The surface this binder covers is a broad, mostly oily face formed by the target's helices and the edge of its β-sheet, with polar and charged residues scattered around the rim. The target is the cell division protein ZapA from Bdellovibrionales, a relative of the bacterial proteins that associate with the division protein FtsZ. The binder is a small protein that lays two helices across that face. Every structure and every binding effect described here is computed, not measured, and may be mistaken; whether any of these designs really binds is unknown.

Target sequence: MKHDAKKDSVKSSGKPTFDFKIAGVSYKIKTSHDEQTLQNLVEYVNGKVTEAMKATKNSSFQNAAVLASLNIAEEMILLKRRAQAELDKLEQKALKLAQEIENTRANKTLQVSSQTNN

Starting binder sequence: QSVSEELKEQLREGAVVLDILIEFYETAIEQEPDEESRRMLQAALDIVEIAREIVESMYERLAEAEQ

Computed backbone of the complex, before any changes:
């Protein structure tokens, strides 16, 4: 008979806990992502760790962790660069649109004051 | 559906990947008795935390640009 007296103390303020395993060890994070997405991301992390362990086969786990972290950080930097490029495009479009709107409003104001009585 | 929405979703998933790594490394550091090994794990954690800040900041900027 198992004793589970402390189970009720879990109170999340809006984010559920997700349980996962890396290299056979269990972990928890708080996240609102769906379970299938979380499993796919755990598999991605496991793949990176496994790849780093193979690349450092005569090294410690700690060396593999550094290599895996560098590889993942590089991918995040590449993602950031793509997002920055998209942000730059959005800002240019907004600036051009704002100028075109202001030009239209200015022309319309002048036309109204010259062609109608006030 | 748009490029901006796809990039935002990829940034959110990147943040989760980095959160997974943070929990992994924090637990490993707590259980590691060797000081040199803890320093190496701390270096890995530092890298991940920097990347996490980059990804979160970029997500927020992209999300604000759509408003």
């Amino acid at each position: 008979m198992k004793h589970d007296a402390k189970k009720d103390s879990v109170k999340s303020s809006g984010k559920p806990t997700f349980d996962f395993k890396i290299a056979g060890v269990s972990y928890k994070i708080k996240t609102s992502h769906d379970e299938q997405t979380l499993q796919n991301l755990v598999e991605y992390v496991n793949g990176k760790v496994t790849e780093a362990m193979k690349a450092t086969k005569n090294s410690s786990f700690q060396n593999a962790a550094v290599l895996a972290s560098l590889n993942i950080a590089e991918e995040m930097i590449l993602l950031k660069r793509r997002a920055q490029a998209e942000l730059d495009k959005l800002e240019q479009k907004a600036l051009k649109l704002a100028q075109e709107i202001e030009n239209t409003r200015a022309n319309k104001t002048l036309q109204v004051s010259s062609q109608t009585n006030n | 559906q748009s490029v901006s929405e796809e990039l935002k979703e990829q940034l959110r998933e990147g943040a989760v990947v980095l959160d997974i790594l943070i929990e992994f490394y924090e637990t490993a550091i707590e259980q590691e008795p060797d000081e040199e090994s803890r320093r190496m794990l701390q270096a890995a954690l530092d890298i991940v935390e920097i990347a996490r800040e980059i990804v979160e900041s970029m997500y927020e900027r992209l999300a604000e640009a759509e408003q």

Each trial changes one or more binder residues in the template, meaning the best design so far. Pause after each swap is described and guess the outcome before reading on.

Trial 1 is L18K. L18 sits in the binder's first helix, where its oily side chain rests against the target's M76. As a result of L18K, affinity toward the target is predicted to be lost, so the template stays as it was. K18 finds no lasting partner on the target. The likely reason is that a charged lysine gains little beside an oily methionine.

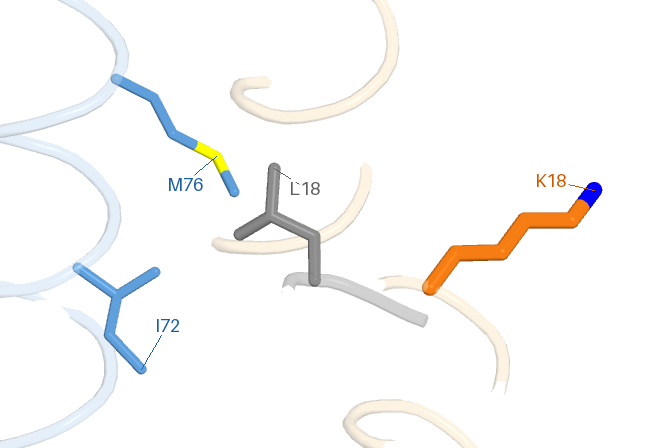
Close-up of L18K, with the old side chain in gray, the new one in orange, and the target's I72 and M76 in blue. Here and below, any dashes link polar atoms that lie close in one sampled model; a bond that most other predictions lack is treated as absent in the text.

Trial 2 is I47E. I47 lies in the binder's second helix and presses against S69 and L70 on a target helix. Variant I47E is annotated as strongly affinity-lowering, by prediction, and the template is kept. E47 holds neither partner, and the nearby binder residue A51 also loses its contact with the target's A73. A negative charge probably fits poorly where an oily side chain had been in contact with leucine.

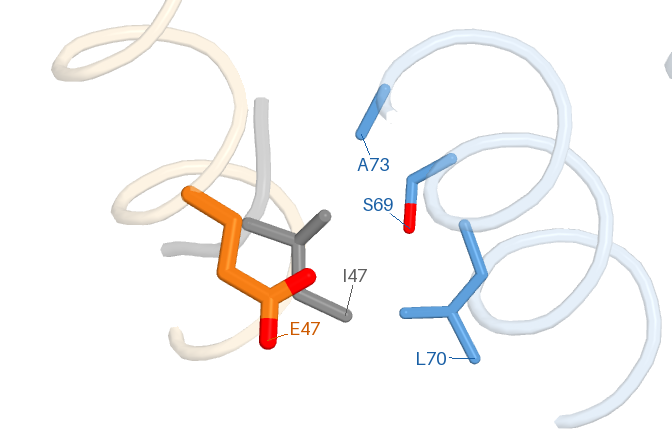
Close-up of I47E beside the target's S69, L70 and A73.

Trial 3 is I20W. I20, in the first helix, nestles among the target's F20, L41, V42 and V45. With I20W, the binder is predicted to hold the target just as firmly, and the template does not change. W20 keeps all four neighbors and reaches H33 and L38 as well. The larger aromatic ring seems to be tolerated here, but its extra contacts bring no predicted gain.

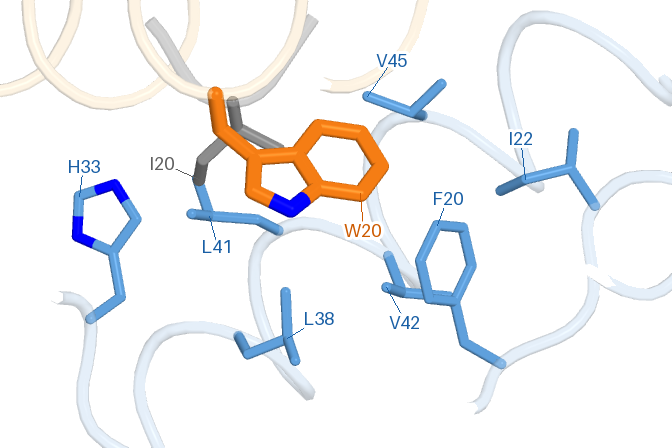
Close-up of I20W, the old binder laid onto the new pose, with the target's F20, I22, H33, L38, L41, V42 and V45.

Trial 4 is F24I. F24 is in the first helix, touching I22 and Y27 on the target's strands and F61 on a target helix. As a result of F24I, affinity toward the target is predicted to be gained, and I24 enters the template. I24 still meets I22 and Y27 and now touches F20, while the contact with F61 goes. Perhaps a smaller oily side chain suits this spot better than a bulky ring, though the contacts alone do not prove it.

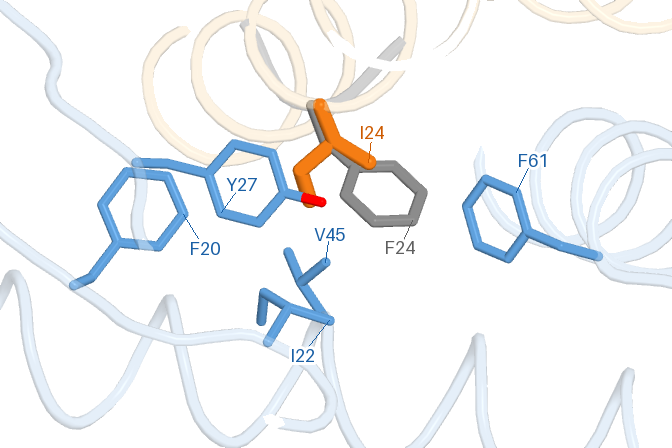
Close-up of F24I with the target's F20, I22, Y27, V45 and F61.

Trial 5 is I47A, a return to the second-helix residue that touches the target's S69 and L70. Variant I47A is annotated as strongly affinity-lowering, again a prediction, and I47 stays in the template. A47 reaches neither residue. Alanine is oily too, so the likely problem is size: the side chain is too short to fill the space that isoleucine fills.

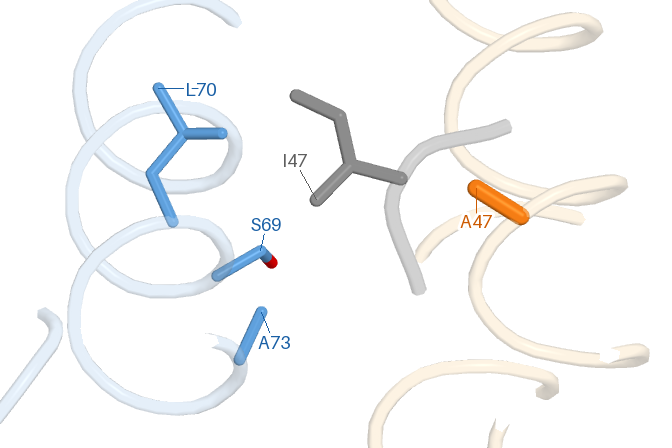
Close-up of I47A with the target's S69, L70 and A73.

Trial 6 joins three swaps, E23I+T27R+E53A. In the first helix, E23 rests on the target's strand residues Y27 and I29, and T27 rests on Y27. E53, in the second helix, has no steady contact with the target. With E23I+T27R+E53A, the binder is predicted to hold the target more firmly, and all three swaps join the template. I23 keeps both of its neighbors, R27 keeps Y27 and adds a hydrogen bond to the backbone of the target's S26, and A53 still touches nothing there. An oily I23 may suit Y27 and I29 better than a charged residue did, but the swaps came together, so none can be credited alone.

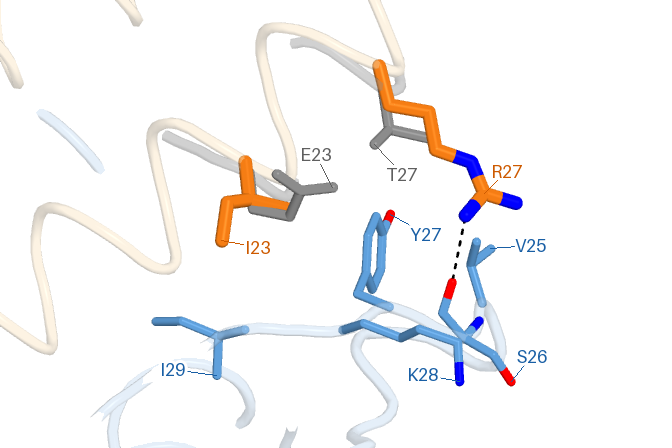
Close-up of E23I and T27R with the target's V25, S26, Y27, K28 and I29.

Trial 7 is L7F. L7 sits near the start of the first helix and lies along R82 and E86 on a target helix. As a result of L7F, affinity toward the target is predicted to be neither gained nor lost, and the template keeps L7. F7 holds both old partners and also touches L79 and A83. Both side chains are oily and can cover this patch, which may be why the exchange is neutral.

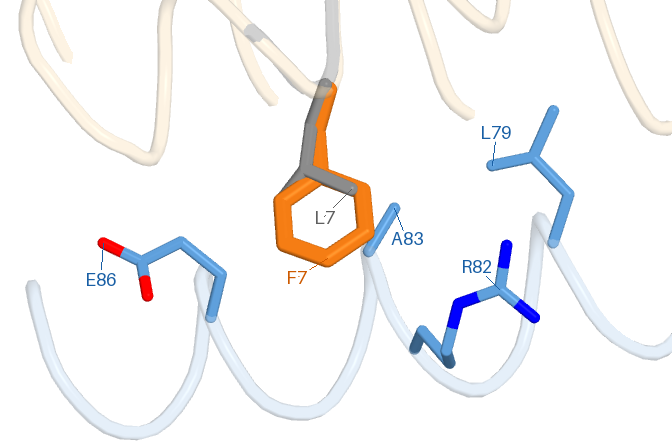
Close-up of L7F with the target's L79, R82, A83 and E86.

Trial 8 is I24G, at the position that changed in trial 4. In the current template, I24 touches the target's I22, Y27 and F61. Variant I24G is annotated as affinity-lowering, as the model predicts, and I24 remains. G24 only grazes Y27. Glycine has no side chain to offer, so the oily contact is mostly gone.

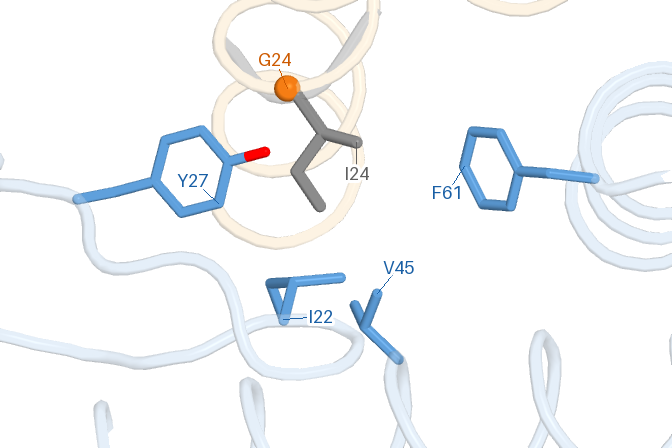
Close-up of I24G with the target's I22, Y27, V45 and F61.

Trial 9 is I47S, once more at the second-helix residue that meets the target's S69 and L70. With I47S, the binder is predicted to hold the target much less firmly, and the template is unchanged. S47 makes no steady contact, and the binder's M40 also lets go of the target's Q62 and N63. Serine is small and polar, so it probably cannot replace the oily bulk of isoleucine.

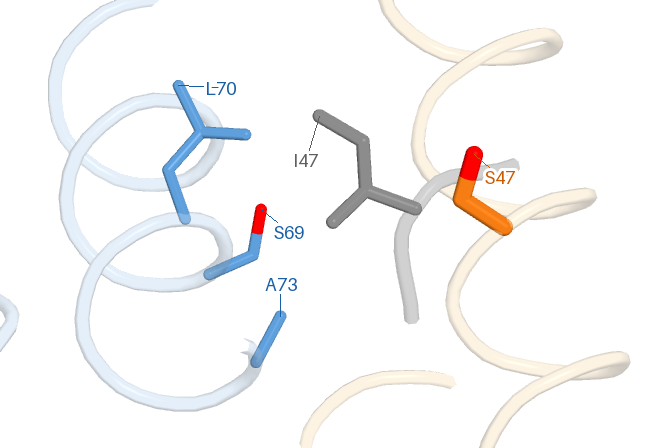
Close-up of I47S with the target's S69, L70 and A73.

Trial 10 is V17W. V17 is in the middle of the first helix, against L41, Y44 and V45 on a target helix. As a result of V17W, much affinity toward the target is predicted to be lost, and V17 stays. Yet W17 keeps all three contacts and adds M76, so the listed contacts do not explain the drop. One possibility is that so large a side chain strains a tightly filled spot.

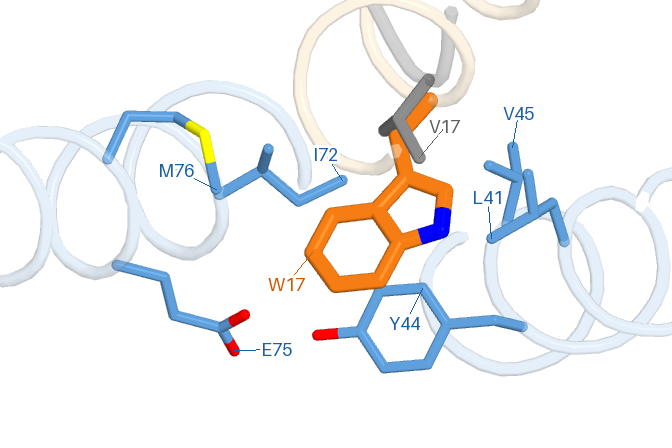
Close-up of V17W with the target's L41, Y44, V45, I72, E75 and M76.

Trial 11 joins E9D+Y25F+A65I. In the first helix, E9 just brushes the target's H33, while Y25 touches the target's F61 and A65 and hydrogen-bonds to S69 and to the backbone of A65. The binder's own A65, near the end of the second helix, skims the target's L87 and L90. Variant E9D+Y25F+A65I is annotated as affinity-preserving, in prediction only, and the template is not replaced. D9 loses touch with H33. F25 gives up both hydrogen bonds and F61, but keeps the target's A65 and gains V66 and S69. I65 settles on L87, L90 and E91. New oily contact may offset the lost polar links, though the combination cannot show which swap does what.

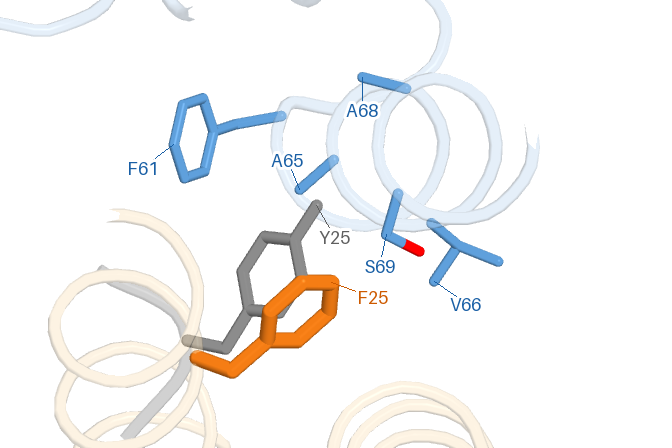
Close-up of Y25F with the target's F61, A65, V66, A68 and S69.

Trial 12 joins I24M+S37G+A44Y. I24 touches the target's I22, Y27 and F61. In the second helix, S37 contacts and hydrogen-bonds to Q62, while A44 lies against the target's A65 and V66, with its backbone hydrogen-bonded to S69. With I24M+S37G+A44Y, the binder is predicted to hold the target much less firmly, and the template stands. M24 keeps I22 and Y27 but not F61, G37 has no steady contact, and Y44 keeps only V66. The bulky tyrosine may crowd a place that suited a small alanine, but the three effects cannot be separated.

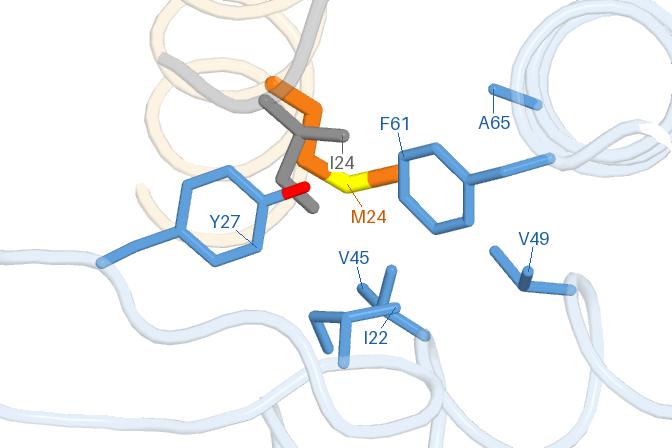
Close-up of I24M with the target's I22, Y27, V45, V49, F61 and A65.

Trial 13 joins R12K+M40Y+A44I. R12, in the first helix, lightly touches the target's H33. M40, in the second, covers Q62 and N63, and A44 has the same contacts as in trial 12. As a result of R12K+M40Y+A44I, much affinity toward the target is predicted to be lost, so nothing is carried forward. K12 still only brushes H33, Y40 trades Q62 and N63 for V66, and I44 keeps V66 but loses the target's A65 and the backbone bond to S69. Added bulk at 40 and 44 may disturb the second helix's fit, though no single swap can be blamed.

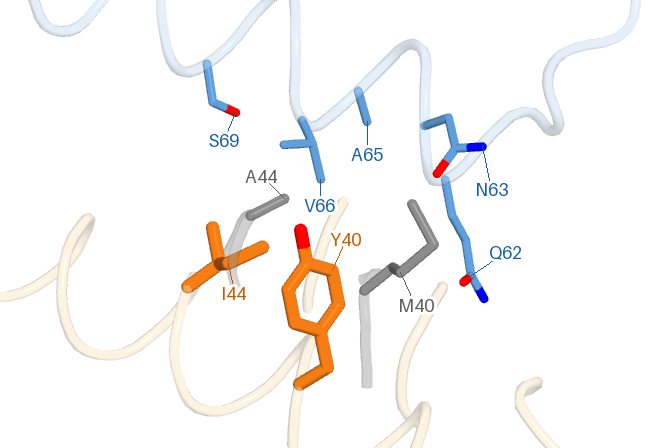
Close-up of A44I and M40Y with the target's Q62, N63, A65, V66 and S69.

Trial 14 joins S4A+V16T. Both residues are in the first helix: S4 makes slight contact with the target's E86, and V16 leans on H33 and L41. Variant S4A+V16T is annotated as affinity-enhancing, according to the prediction, and both swaps enter the template. T16 keeps both neighbors and gains a hydrogen bond to H33, while A4 lightly touches E86 and L90. Elsewhere, the binder's R12 now hydrogen-bonds to the target's S32. Threonine's mix of polar and oily character may suit the histidine, but S4A could also contribute.

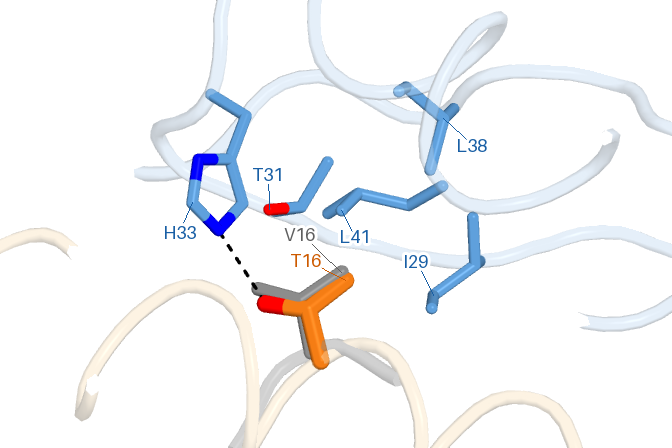
Close-up of V16T with the target's I29, T31, H33, L38 and L41.

Trial 15 joins L18V+S37G. L18 rests against the target's M76, and S37 contacts and hydrogen-bonds to Q62. With L18V+S37G, the binder is predicted to hold the target just as firmly, and the template remains. V18 makes only light contact with I72 and M76, and G37 barely meets Q62, while the binder's E32 picks up a hydrogen bond to Q62. Valine is still oily, which may help position 18 tolerate the trimming.

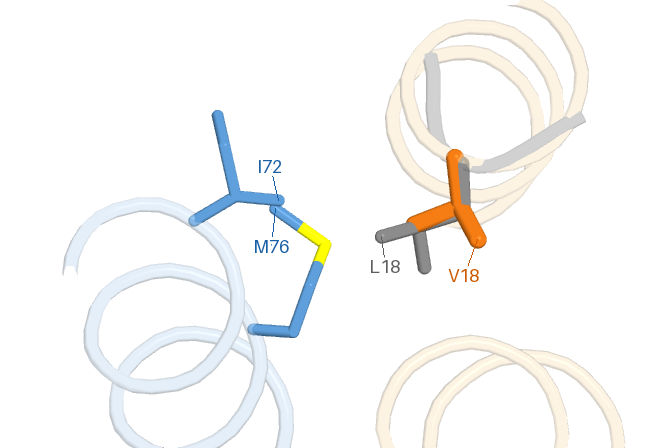
Close-up of L18V with the target's I72 and M76.

Trial 16 joins E9I+T16V+Y25L. E9 slightly touches the target's H33, T16 contacts H33 and L41 and hydrogen-bonds to H33, and Y25 has the contacts and hydrogen bonds described in trial 11. As a result of E9I+T16V+Y25L, affinity toward the target is predicted to be neither gained nor lost, and the template holds. I9 has no steady contact, V16 keeps its neighbors without the hydrogen bond, and L25 only skims the target's A65 and S69. The listed contacts do not explain why these losses cost nothing overall; gains from one swap could hide losses from another.

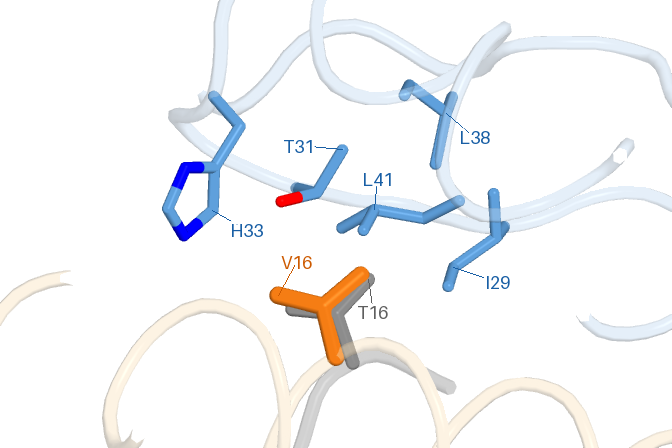
Close-up of T16V with the target's I29, T31, H33, L38 and L41.

Trial 17 joins L11E+E13Q+S37E. In the first helix, L11 sits on the target's L79, and E13 touches H33, T37 and L41. S37, in the second, contacts and hydrogen-bonds to Q62. Variant L11E+E13Q+S37E is annotated as strongly affinity-lowering, a computed verdict, and the template is retained. E11 loses L79, Q13 loses H33, and E37 stays against Q62 without the hydrogen bond. Placing a charge where leucine met leucine is a likely part of the trouble, but the trial does not isolate it.

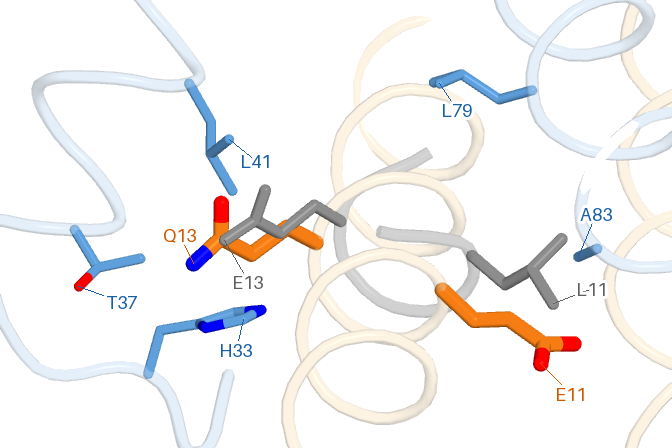
Close-up of E13Q and L11E with the target's H33, T37, L41, L79 and A83.

Trial 18 is A65G, near the end of the second helix, where the binder's A65 lightly touches the target's L87 and L90. With A65G, the binder is predicted to hold the target just as firmly, and the template keeps alanine. G65 still grazes L87 but not L90. So little contact was at stake that losing some of it probably matters little.

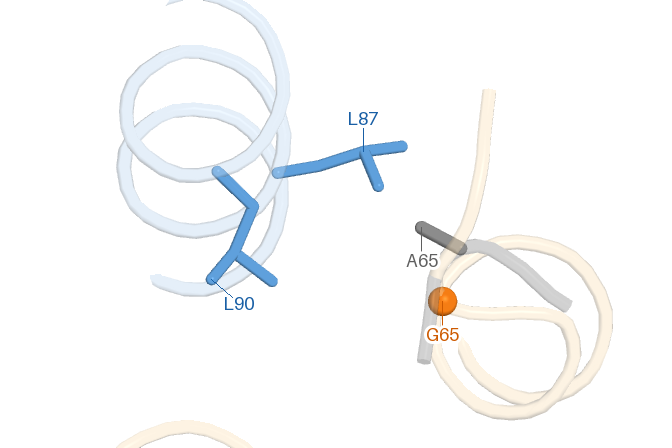
Close-up of A65G with the target's L87 and L90.

Trial 19 is I47T, again at the contact with the target's S69 and L70. As a result of I47T, affinity toward the target is predicted to be neither gained nor lost, and I47 stays in the template. T47 still rests on S69, though not on L70. Threonine is larger than alanine or serine and uncharged, unlike glutamate, which may be why it alone of the four replacements is tolerated.

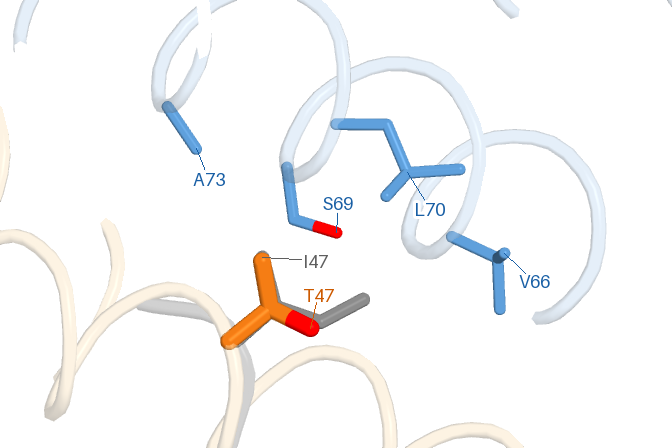
Close-up of I47T with the target's V66, S69, L70 and A73.

The overall best is therefore the template set in trial 14. It carries S4A, V16T, E23I, F24I, T27R and E53A, and it is predicted to bind far better than the starting design.

Final binder sequence: QSVAEELKEQLREGATVLDILIIIYERAIEQEPDEESRRMLQAALDIVEIARAIVESMYERLAEAEQ

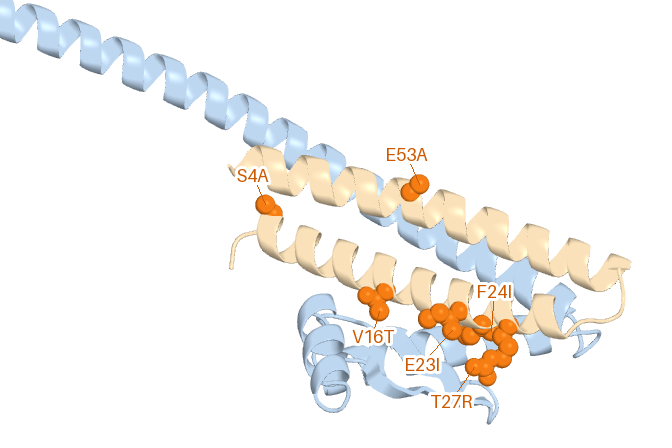
The whole final complex, with the target in pale blue, the binder in pale orange, and the side chains that differ from the start as orange spheres.

What does this target want from a binder? The predictions favor an oily strip along the first helix. Position 24 does best with isoleucine: phenylalanine is weaker, and glycine gives up the contact. Position 18 should stay oily, since lysine is predicted to hurt, while valine appears acceptable in a paired trial. At 17, valine is preferred to tryptophan, even though neighboring position 20 accepts that same large ring. Extra contacts, then, do not guarantee a gain.

On the second helix, position 47 is the clearest test. It needs an uncharged side chain with enough bulk to stay on the target's S69: isoleucine or threonine, not alanine, serine or glutamate. Positions 40 and 44 are best left as methionine and alanine for now, because larger residues at 44 appear only in combinations predicted to do much worse.

Around the rim, the best design pairs isoleucine at 23 with the target's Y27 and I29, arginine at 27 with the backbone of S26, and threonine at 16 with H33. These are reasonable choices rather than proven causes, since each arrived with other swaps, and a later combination returning 16 to valine shows no predicted loss. Leucine at 11 looks worth keeping against the target's L79, with the same caution. Positions 7 and 65 look forgiving, and 25 may be too, though it was changed only in combinations. Above all, the predictions favor matching oily side chains to the oily center, avoiding charge there, and testing size one position at a time.